# Designing a nanobody against an Alteromonas BLUF domain-containing protein

The target, a BLUF domain-containing protein from Alteromonas (possibly a single domain of it): MFRLIYVSDVNQDLLDSDALASLLTKARKNNAELDLTGMLLCDYVNFFQVLEGDEQQVRKLFDVIKRDQRHTNVVIVAEESCSDRLFGQWRMGFSSLENVDKQDLSRLNAEEAKALAATYANFHEKS

The starting nanobody (VHH): QVQLVESGGGLVQAGGSLRLSCAASGYTKGIFGMGWFRQAPGKEREGVAAMIVTIGLTLYADSVKGRFTISRDKGKNTVYLQMDSLKPEDTATYYCAAIIRSEYSPLPEHWGQGTQVTVSS

Structure prediction before any mutation:
Amino acid sequence: MFRLIYVSDVNQDLLDSDALASLLTKARKNNAELDLTGMLLCDYVNFFQVLEGDEQQVRKLFDVIKRDQRHTNVVIVAEESCSDRLFGQWRMGFSSLENVDKQDLSRLNAEEAKALAATYANFHEKS
Amino acid sequence: QVQLVESGGGLVQAGGSLRLSCAASGYTKGIFGMGWFRQAPGKEREGVAAMIVTIGLTLYADSVKGRFTISRDKGKNTVYLQMDSLKPEDTATYYCAAIIRSEYSPLPEHWGQGTQVTVSS
Repeated sequence: MFRLIYVSDVNQDLLDSDALASLLTKARKNNAELDLTGMLLCDYVNFFQVLEGDEQQVRKLFDVIKRDQRHTNVVIVAEESCSDRLFGQWRMGFSSLENVDKQDLSRLNAEEAKALAATYANFHEKS
Repeated sequence: QVQLVESGGGLVQAGGSLRLSCAASGYTKGIFGMGWFRQAPGKEREGVAAMIVTIGLTLYADSVKGRFTISRDKGKNTVYLQMDSLKPEDTATYYCAAIIRSEYSPLPEHWGQGTQVTVSS
């Protein structure tokens, strides 16, 4: 099992509520076809996404994601082999973020990104 | 070593409100966030609300969205859980937890002692 976490800059000219809904629908369909799970956070400045599954399938999907015009500056912040999924019953979890302290998701290091992913899973995985 | 102290639990009628607080002390340098979990008798411990202090993110369980609000005191390592429109199913022991930057597990490893919240019908 493989997990990949990336952060990217939202293309604000292309992302409205309809574009975001379309992105989520497509992400869920692709994840179902490839047996992937994950989550997506968006604060309308950055995307933060976790992808889990077979390494070859995760990397194949990530190559497609990198070319999506709805974001730029796609940076992998963490990669790891794992024994279990954090988001095992989720094709793509989603939250819009409220940033109280105006911290930038692009400043997360690998340890922080992993902690954020694990924290999010605690609120969506157990049911 | 971090120490977490909860307060504010009690007995309240359905529809009422309570405010929990949690103060962190000791070694707080590694804290990435703070959160609230709860455990009812015969059930597993579940996440209620969390705040990721480095980015200001708040997370809520679906069962409490719109009723509970997590907040923090930036001058102190203290978080609060405002619980409004309480229901009998909110009855549980509520635990404060520290979210440590390097932890990669389903549950935090740093917990308070717990405070009882009982909501009567």

The site lies near the target's C-terminus, where a helix presents acidic E111 and E112, followed by the largely nonpolar surface of A115, L116, T119, Y120 and F123. A mostly polar stretch, K102 to N109, precedes it. Residues are numbered sequentially along each chain, not by an antibody scheme.

All structures and binding changes here come from a structure prediction model's assessment of each variant, not from measurement.

## 1. G33V + T54R + I55V

What happens when the starting binder takes G33V in CDR1 and T54R + I55V in CDR2?

Result: The variant is predicted to bind more tightly and becomes the best design so far. Where binder T54 only grazes target E112, R54 packs against it, forms a salt bridge with it and hydrogen-bonds to the backbone of target R107. Binder position 55 trades target Q103 and L116 for R107, while V33 lightly touches the helix.

Pairing arginine with an acidic side chain plausibly helps, but the replacements come together and the binder shifts, so none can take sole credit.

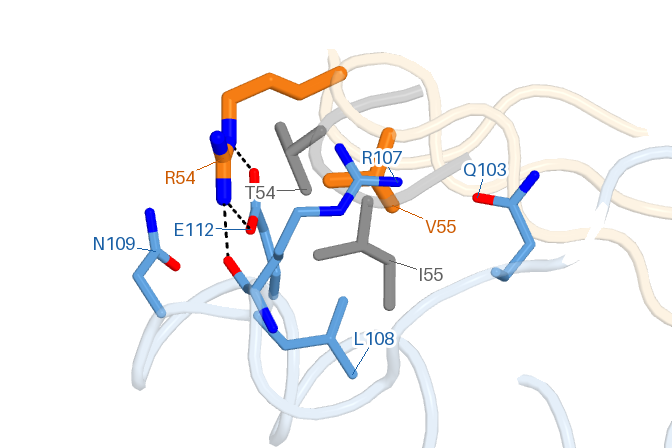
Binder I55V and T54R near target Q103, R107 and E112, with old side chains gray, new ones orange and target residues blue. In every panel, a dashed line is a polar contact in that particular model; the text follows the consensus of the predictions, so the two can differ.

## 2. I52W

How does the design respond to I52W in CDR2?

Result: Predicted affinity increases, and W52 is carried forward. Binder I52 rests against target E112 and L116. Tryptophan keeps those contacts, extends to target A115 and T119, and hydrogen-bonds to the E112 backbone. Binder L57 and L107 also gain packing, against target L108 and A118 respectively.

This replacement is tested alone, so the gain belongs to it. The broad indole ring probably suits the helix because it covers more surface and carries a hydrogen-bond donor.

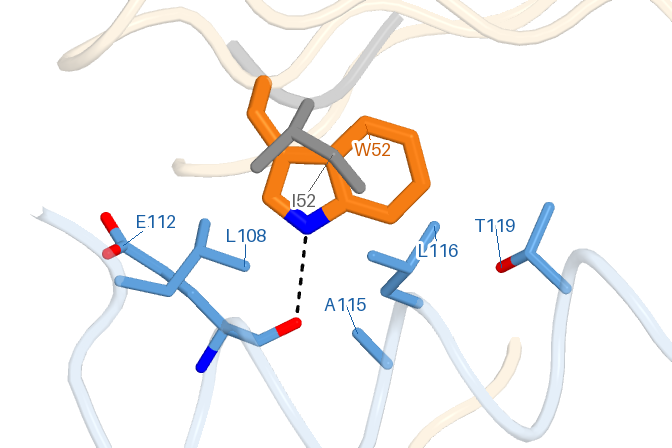
Binder I52W beside target E112, A115, L116 and T119.

## 3. F32W + L59Q

What follows from F32W in CDR1 with L59Q in CDR2?

Result: The variant is much less likely to bind, by the model, and is dropped. In the best design so far, binder F32 lies against target E111, E112 and A115, and binder L59 against target T119, Y120 and F123. The variant cannot be placed reliably, so its contacts are unknown. Glutamine may be too polar for the aromatic patch, or tryptophan too bulky at position 32.

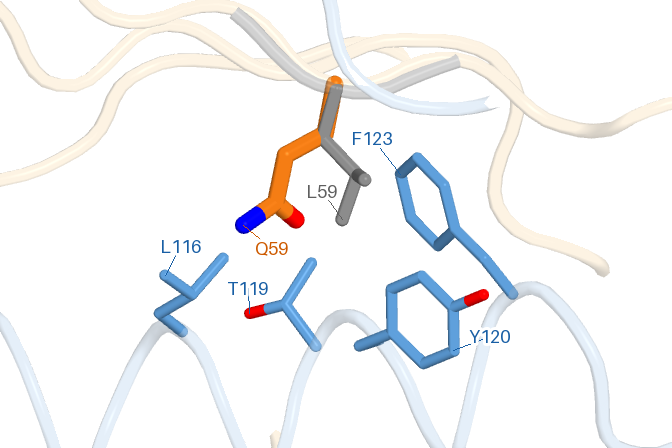
Binder L59Q, overlaid on the earlier pose, near target T119, Y120 and F123.

## 4. V55M + G56Q + P106L

How do V55M + G56Q in CDR2 fare alongside P106L in CDR3?

Result: Predicted affinity is far lower, and none is kept. Beforehand, binder V55 meets target R107, binder P106 meets target A118, and binder G56 has no stable partner. Afterwards the model finds no convincing arrangement. Larger side chains might crowd the interface, or losing proline might loosen CDR3, but the cause is unresolved.

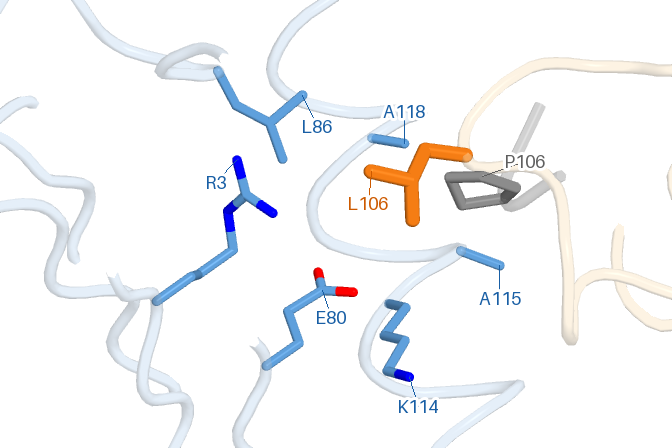
Binder P106L with target K114, A115 and A118.

## 5. F32L + G56H

What is the effect of combining F32L with G56H?

Result: The pair is predicted to boost binding, giving a new best design so far. The smaller binder L32 keeps target E111 but gives up packing with E112 and A115. Binder H56, unlike the glycine before it, lies against target K102 and forms a backbone-to-backbone hydrogen bond with target D104. This added hold on the target's loop may help, though its effect cannot be separated from that of F32L.

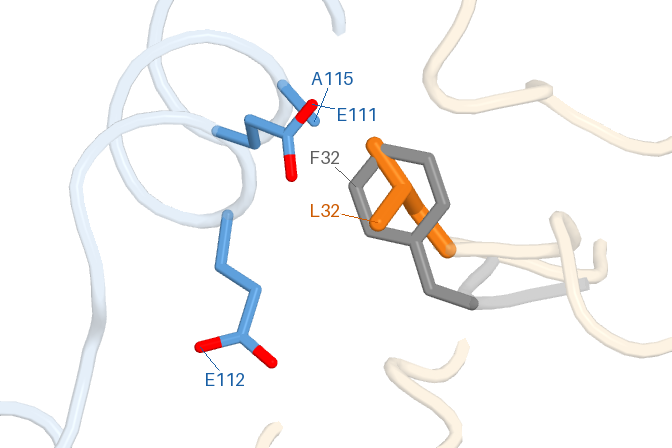
Binder F32L beside target E111, E112 and A115.

## 6. T58S

What does T58S do in CDR2?

Result: Predicted affinity is essentially unchanged, and T58 stays. Neither threonine nor serine makes lasting contact with the target here, which probably explains why removing a methyl group matters little.

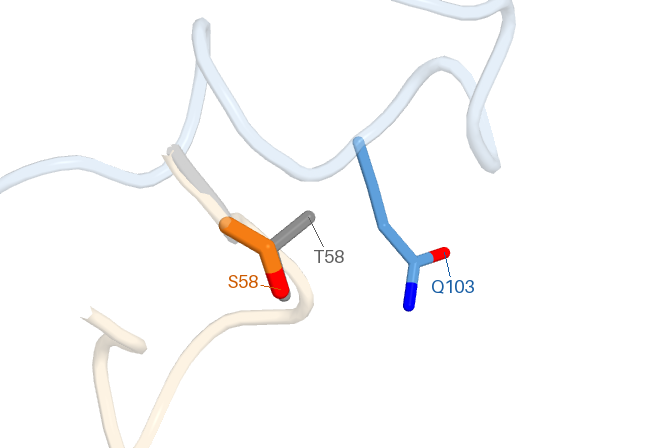
Binder T58S with target Q103.

## 7. H56G + R101P + P106T

What if H56G is joined by R101P + P106T in CDR3?

Result: The variant is predicted to bind about as tightly and is not adopted. Binder G56 loses the hydrogen bond to target D104 and only brushes K102. Binder positions 101 and 106 skim target E111 and A118, respectively, both before and after. The histidine's contacts may therefore be dispensable, unless the CDR3 replacements offset their loss.

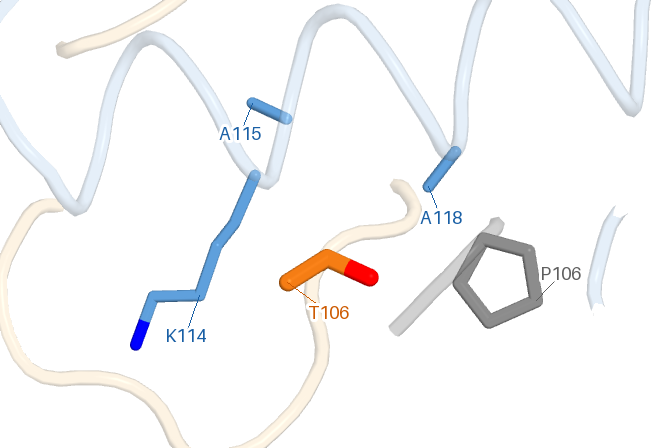
Binder P106T near target K114, A115 and A118, with the old binder overlaid on the new pose.

## 8. W52F + H56L

How does W52F + H56L in CDR2 affect the design?

Result: It is predicted to bind more weakly, so W52 and H56 remain. Binder F52 still meets target E112, A115 and L116, but loses the T119 packing and the hydrogen bond to the E112 backbone. Binder L56 merely grazes target Q103 instead of engaging K102 and D104.

Packing gained by binder A50 and L59 does not make up the difference. Since variant 7 tolerates losing histidine, the likelier cause is phenylalanine's smaller ring, which has no donor.

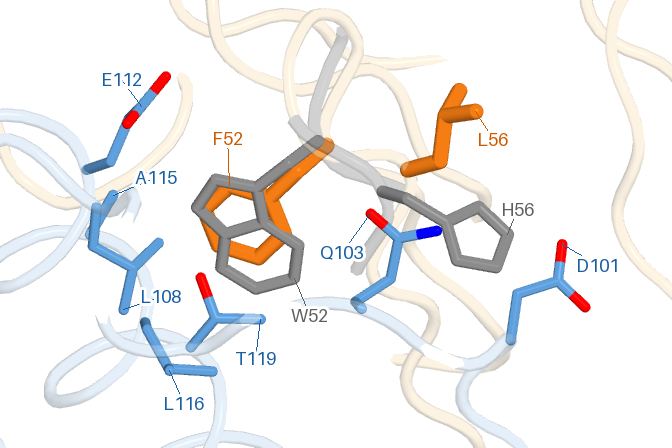
Binder W52F and H56L with target Q103, E112, A115, L116 and T119.

## 9. A50E + Y104N

What comes of A50E in CDR2 with Y104N in CDR3?

Result: Predicted affinity decreases sharply, and the variant is set aside. Binder A50 lightly touches target T119 and F123, while binder Y104 has no consistent contact. The model gives no dependable structure for the new complex. One plausible reading is that glutamate brings an unpaired charge against a largely nonpolar surface.

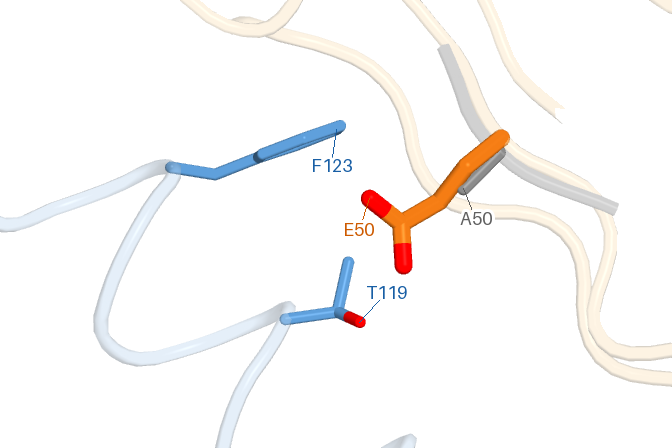
Binder A50E, overlaid on the earlier pose, beside target T119 and F123.

## 10. R54Y + L57K + Y104D

Where does R54Y + L57K + Y104D leave the design?

Result: The combination is predicted to diminish binding greatly and is discarded. Binder Y54 packs against target L108 and E112 and hydrogen-bonds to the E112 backbone, but arginine's salt bridge and its bond to target R107 are gone. Binder L57 sits against target L105 and L116; lysine leaves L116 and finds polar partners, including a salt bridge to target D43 and a hydrogen bond to N99. Binder position 104 still has no stable contact.

The binder shifts, and its W52 loses hold of target E112 and A115. The new contacts seem a poor exchange for that grip on the helix.

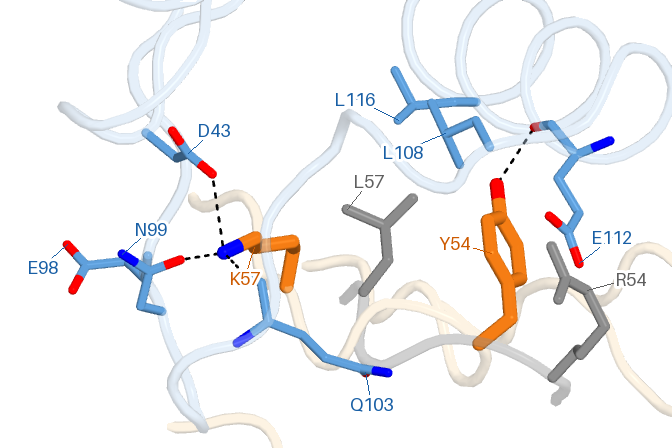
Binder L57K and R54Y with target D43, N99, L108, E112 and L116.

## 11. L107Y

How does L107Y in CDR3 compare?

Result: Predicted affinity is about the same, so leucine is retained. Binder L107 just reaches target N122, whereas tyrosine rests on target A118. Elsewhere, binder L59 gains target L116 and binder L57 loses target L105. These packing changes may simply balance.

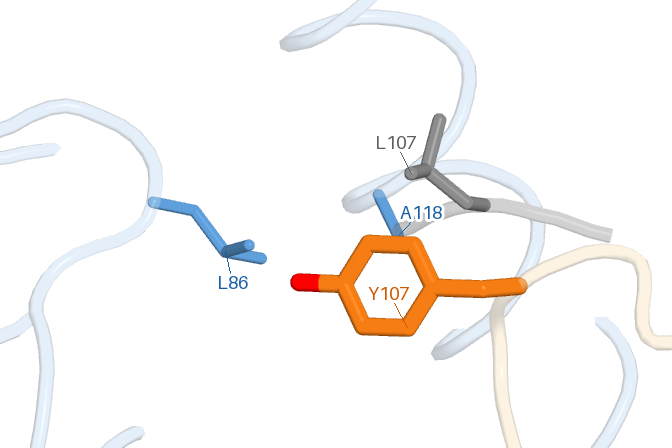
Binder L107Y near target L86 and A118, with the old binder overlaid on the new pose.

## 12. S105K

What happens when S105K adds a positive charge to CDR3?

Result: Predicted binding holds steady, and serine stays. Neither side chain engages the target consistently, so the charge apparently finds no partner. Binder L57 again loses its packing with target L105, without evident cost.

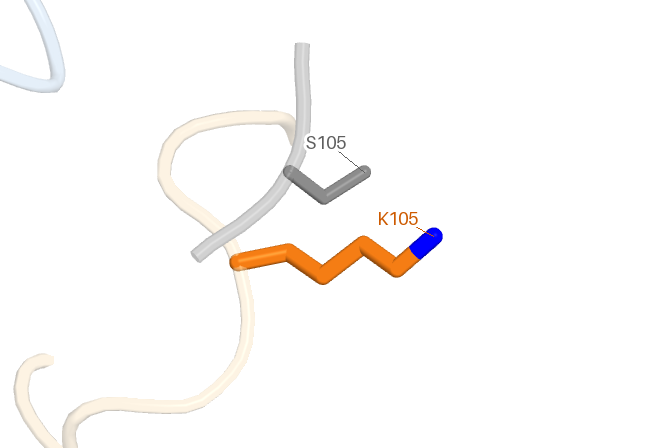
Binder S105K, with no target residue close enough to be drawn.

## 13. W52R + V55Y + Y104I

What does the model make of W52R + V55Y + Y104I?

Result: The variant is predicted to bind far more weakly and is not kept. It removes binder W52, which spans the target helix, and binder V55, which lies against target D104 and R107. Binder Y104 has no regular contact to lose. No reliable complex emerges, but flexible, charged arginine is plausibly a poor substitute for the indole, and tyrosine may crowd position 55.

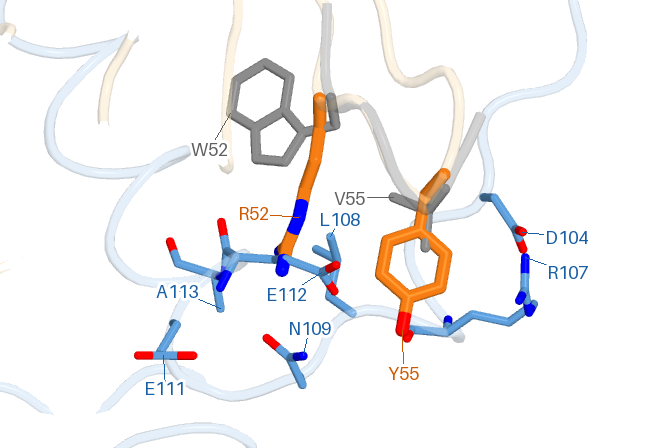
Binder W52R and V55Y, overlaid on the earlier pose, near target D104, R107 and E112.

## 14. A50G + H56Y

How does CDR2 take A50G + H56Y?

Result: Predicted affinity is much lower, and the best design so far stands. Binder A50 only skims target T119 and F123, while binder H56 engages target K102 and D104. The variant's placement is too uncertain for contacts to explain the drop. Glycine might loosen the base of CDR2, or tyrosine might fit poorly against the target's loop.

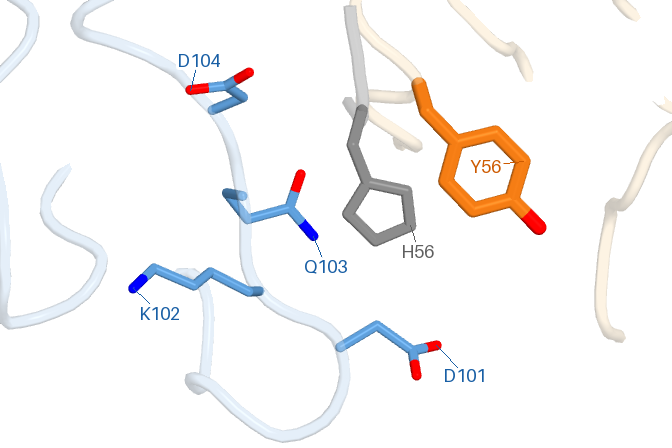
Binder H56Y, overlaid on the earlier pose, beside target K102, Q103 and D104.

## 15. L32T + L59E + L107M

What is the outcome of L32T + L59E + L107M?

Result: By the model, binding is far less likely, and the variant is rejected. Previously, binder L32 meets target E111, binder L59 covers target T119, Y120 and F123, and binder L107 grazes target N122. The new contacts cannot be trusted. As in variant 3, a polar residue replaces L59, suggesting that this patch needs a nonpolar partner, although neither variant tests that alone.

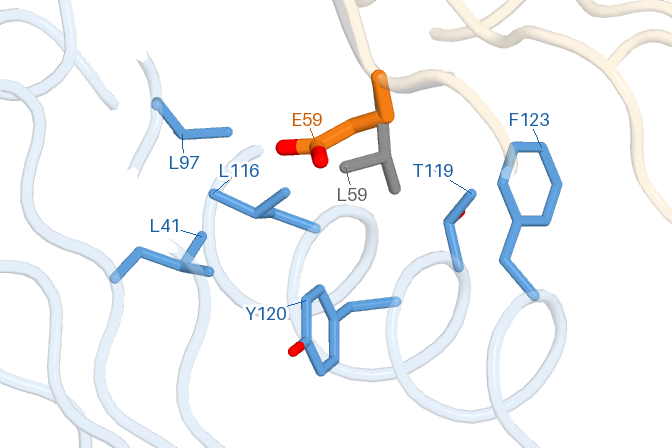
Binder L59E, overlaid on the earlier pose, near target L116, T119, Y120 and F123.

## Which design comes out best?

Variant 5, carrying F32L + G33V + I52W + T54R + I55V + G56H, is predicted to bind much more tightly than the starting nanobody, and its interface is modelled with confidence.

Its sequence: QVQLVESGGGLVQAGGSLRLSCAASGYTKGILVMGWFRQAPGKEREGVAAMWVRVHLTLYADSVKGRFTISRDKGKNTVYLQMDSLKPEDTATYYCAAIIRSEYSPLPEHWGQGTQVTVSS

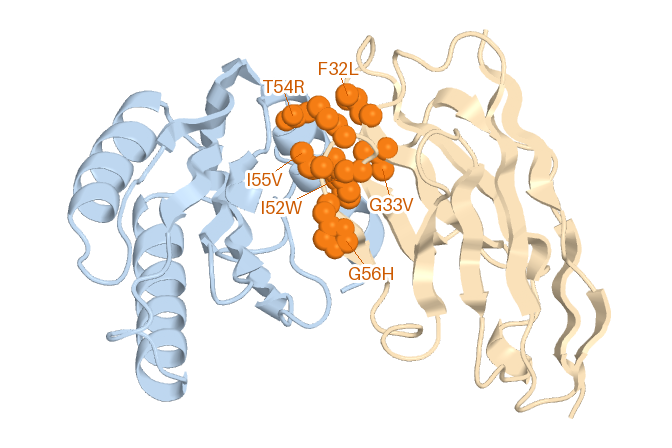
The final complex, with the target pale blue, the binder pale orange and side chains that differ from the start as orange spheres.

## What does this target want from a binder?

The predictions favor an interface carried by CDR2. The clearest preference is for tryptophan at binder position 52, covering the target helix and hydrogen-bonding to its backbone. With less direct support, they favor arginine at 54 opposite target E112, leucine at 57 against target L105 and L116, and leucine at 59 against target T119, Y120 and F123. Binder framework residue F37 also meets F123.

Around this core, the favored binder has a small A50, compact V55, L32 beside target E111, and H56 along the target's loop, though histidine may be optional. Binder position 58 and several CDR3 positions tolerate some change without predicted gain.

The predictions argue against replacing binder W52 or R54, putting polar or charged side chains at 50, 57 or 59, and enlarging 55. These warnings come from combined replacements, so each marks a likely risk rather than an isolated cause.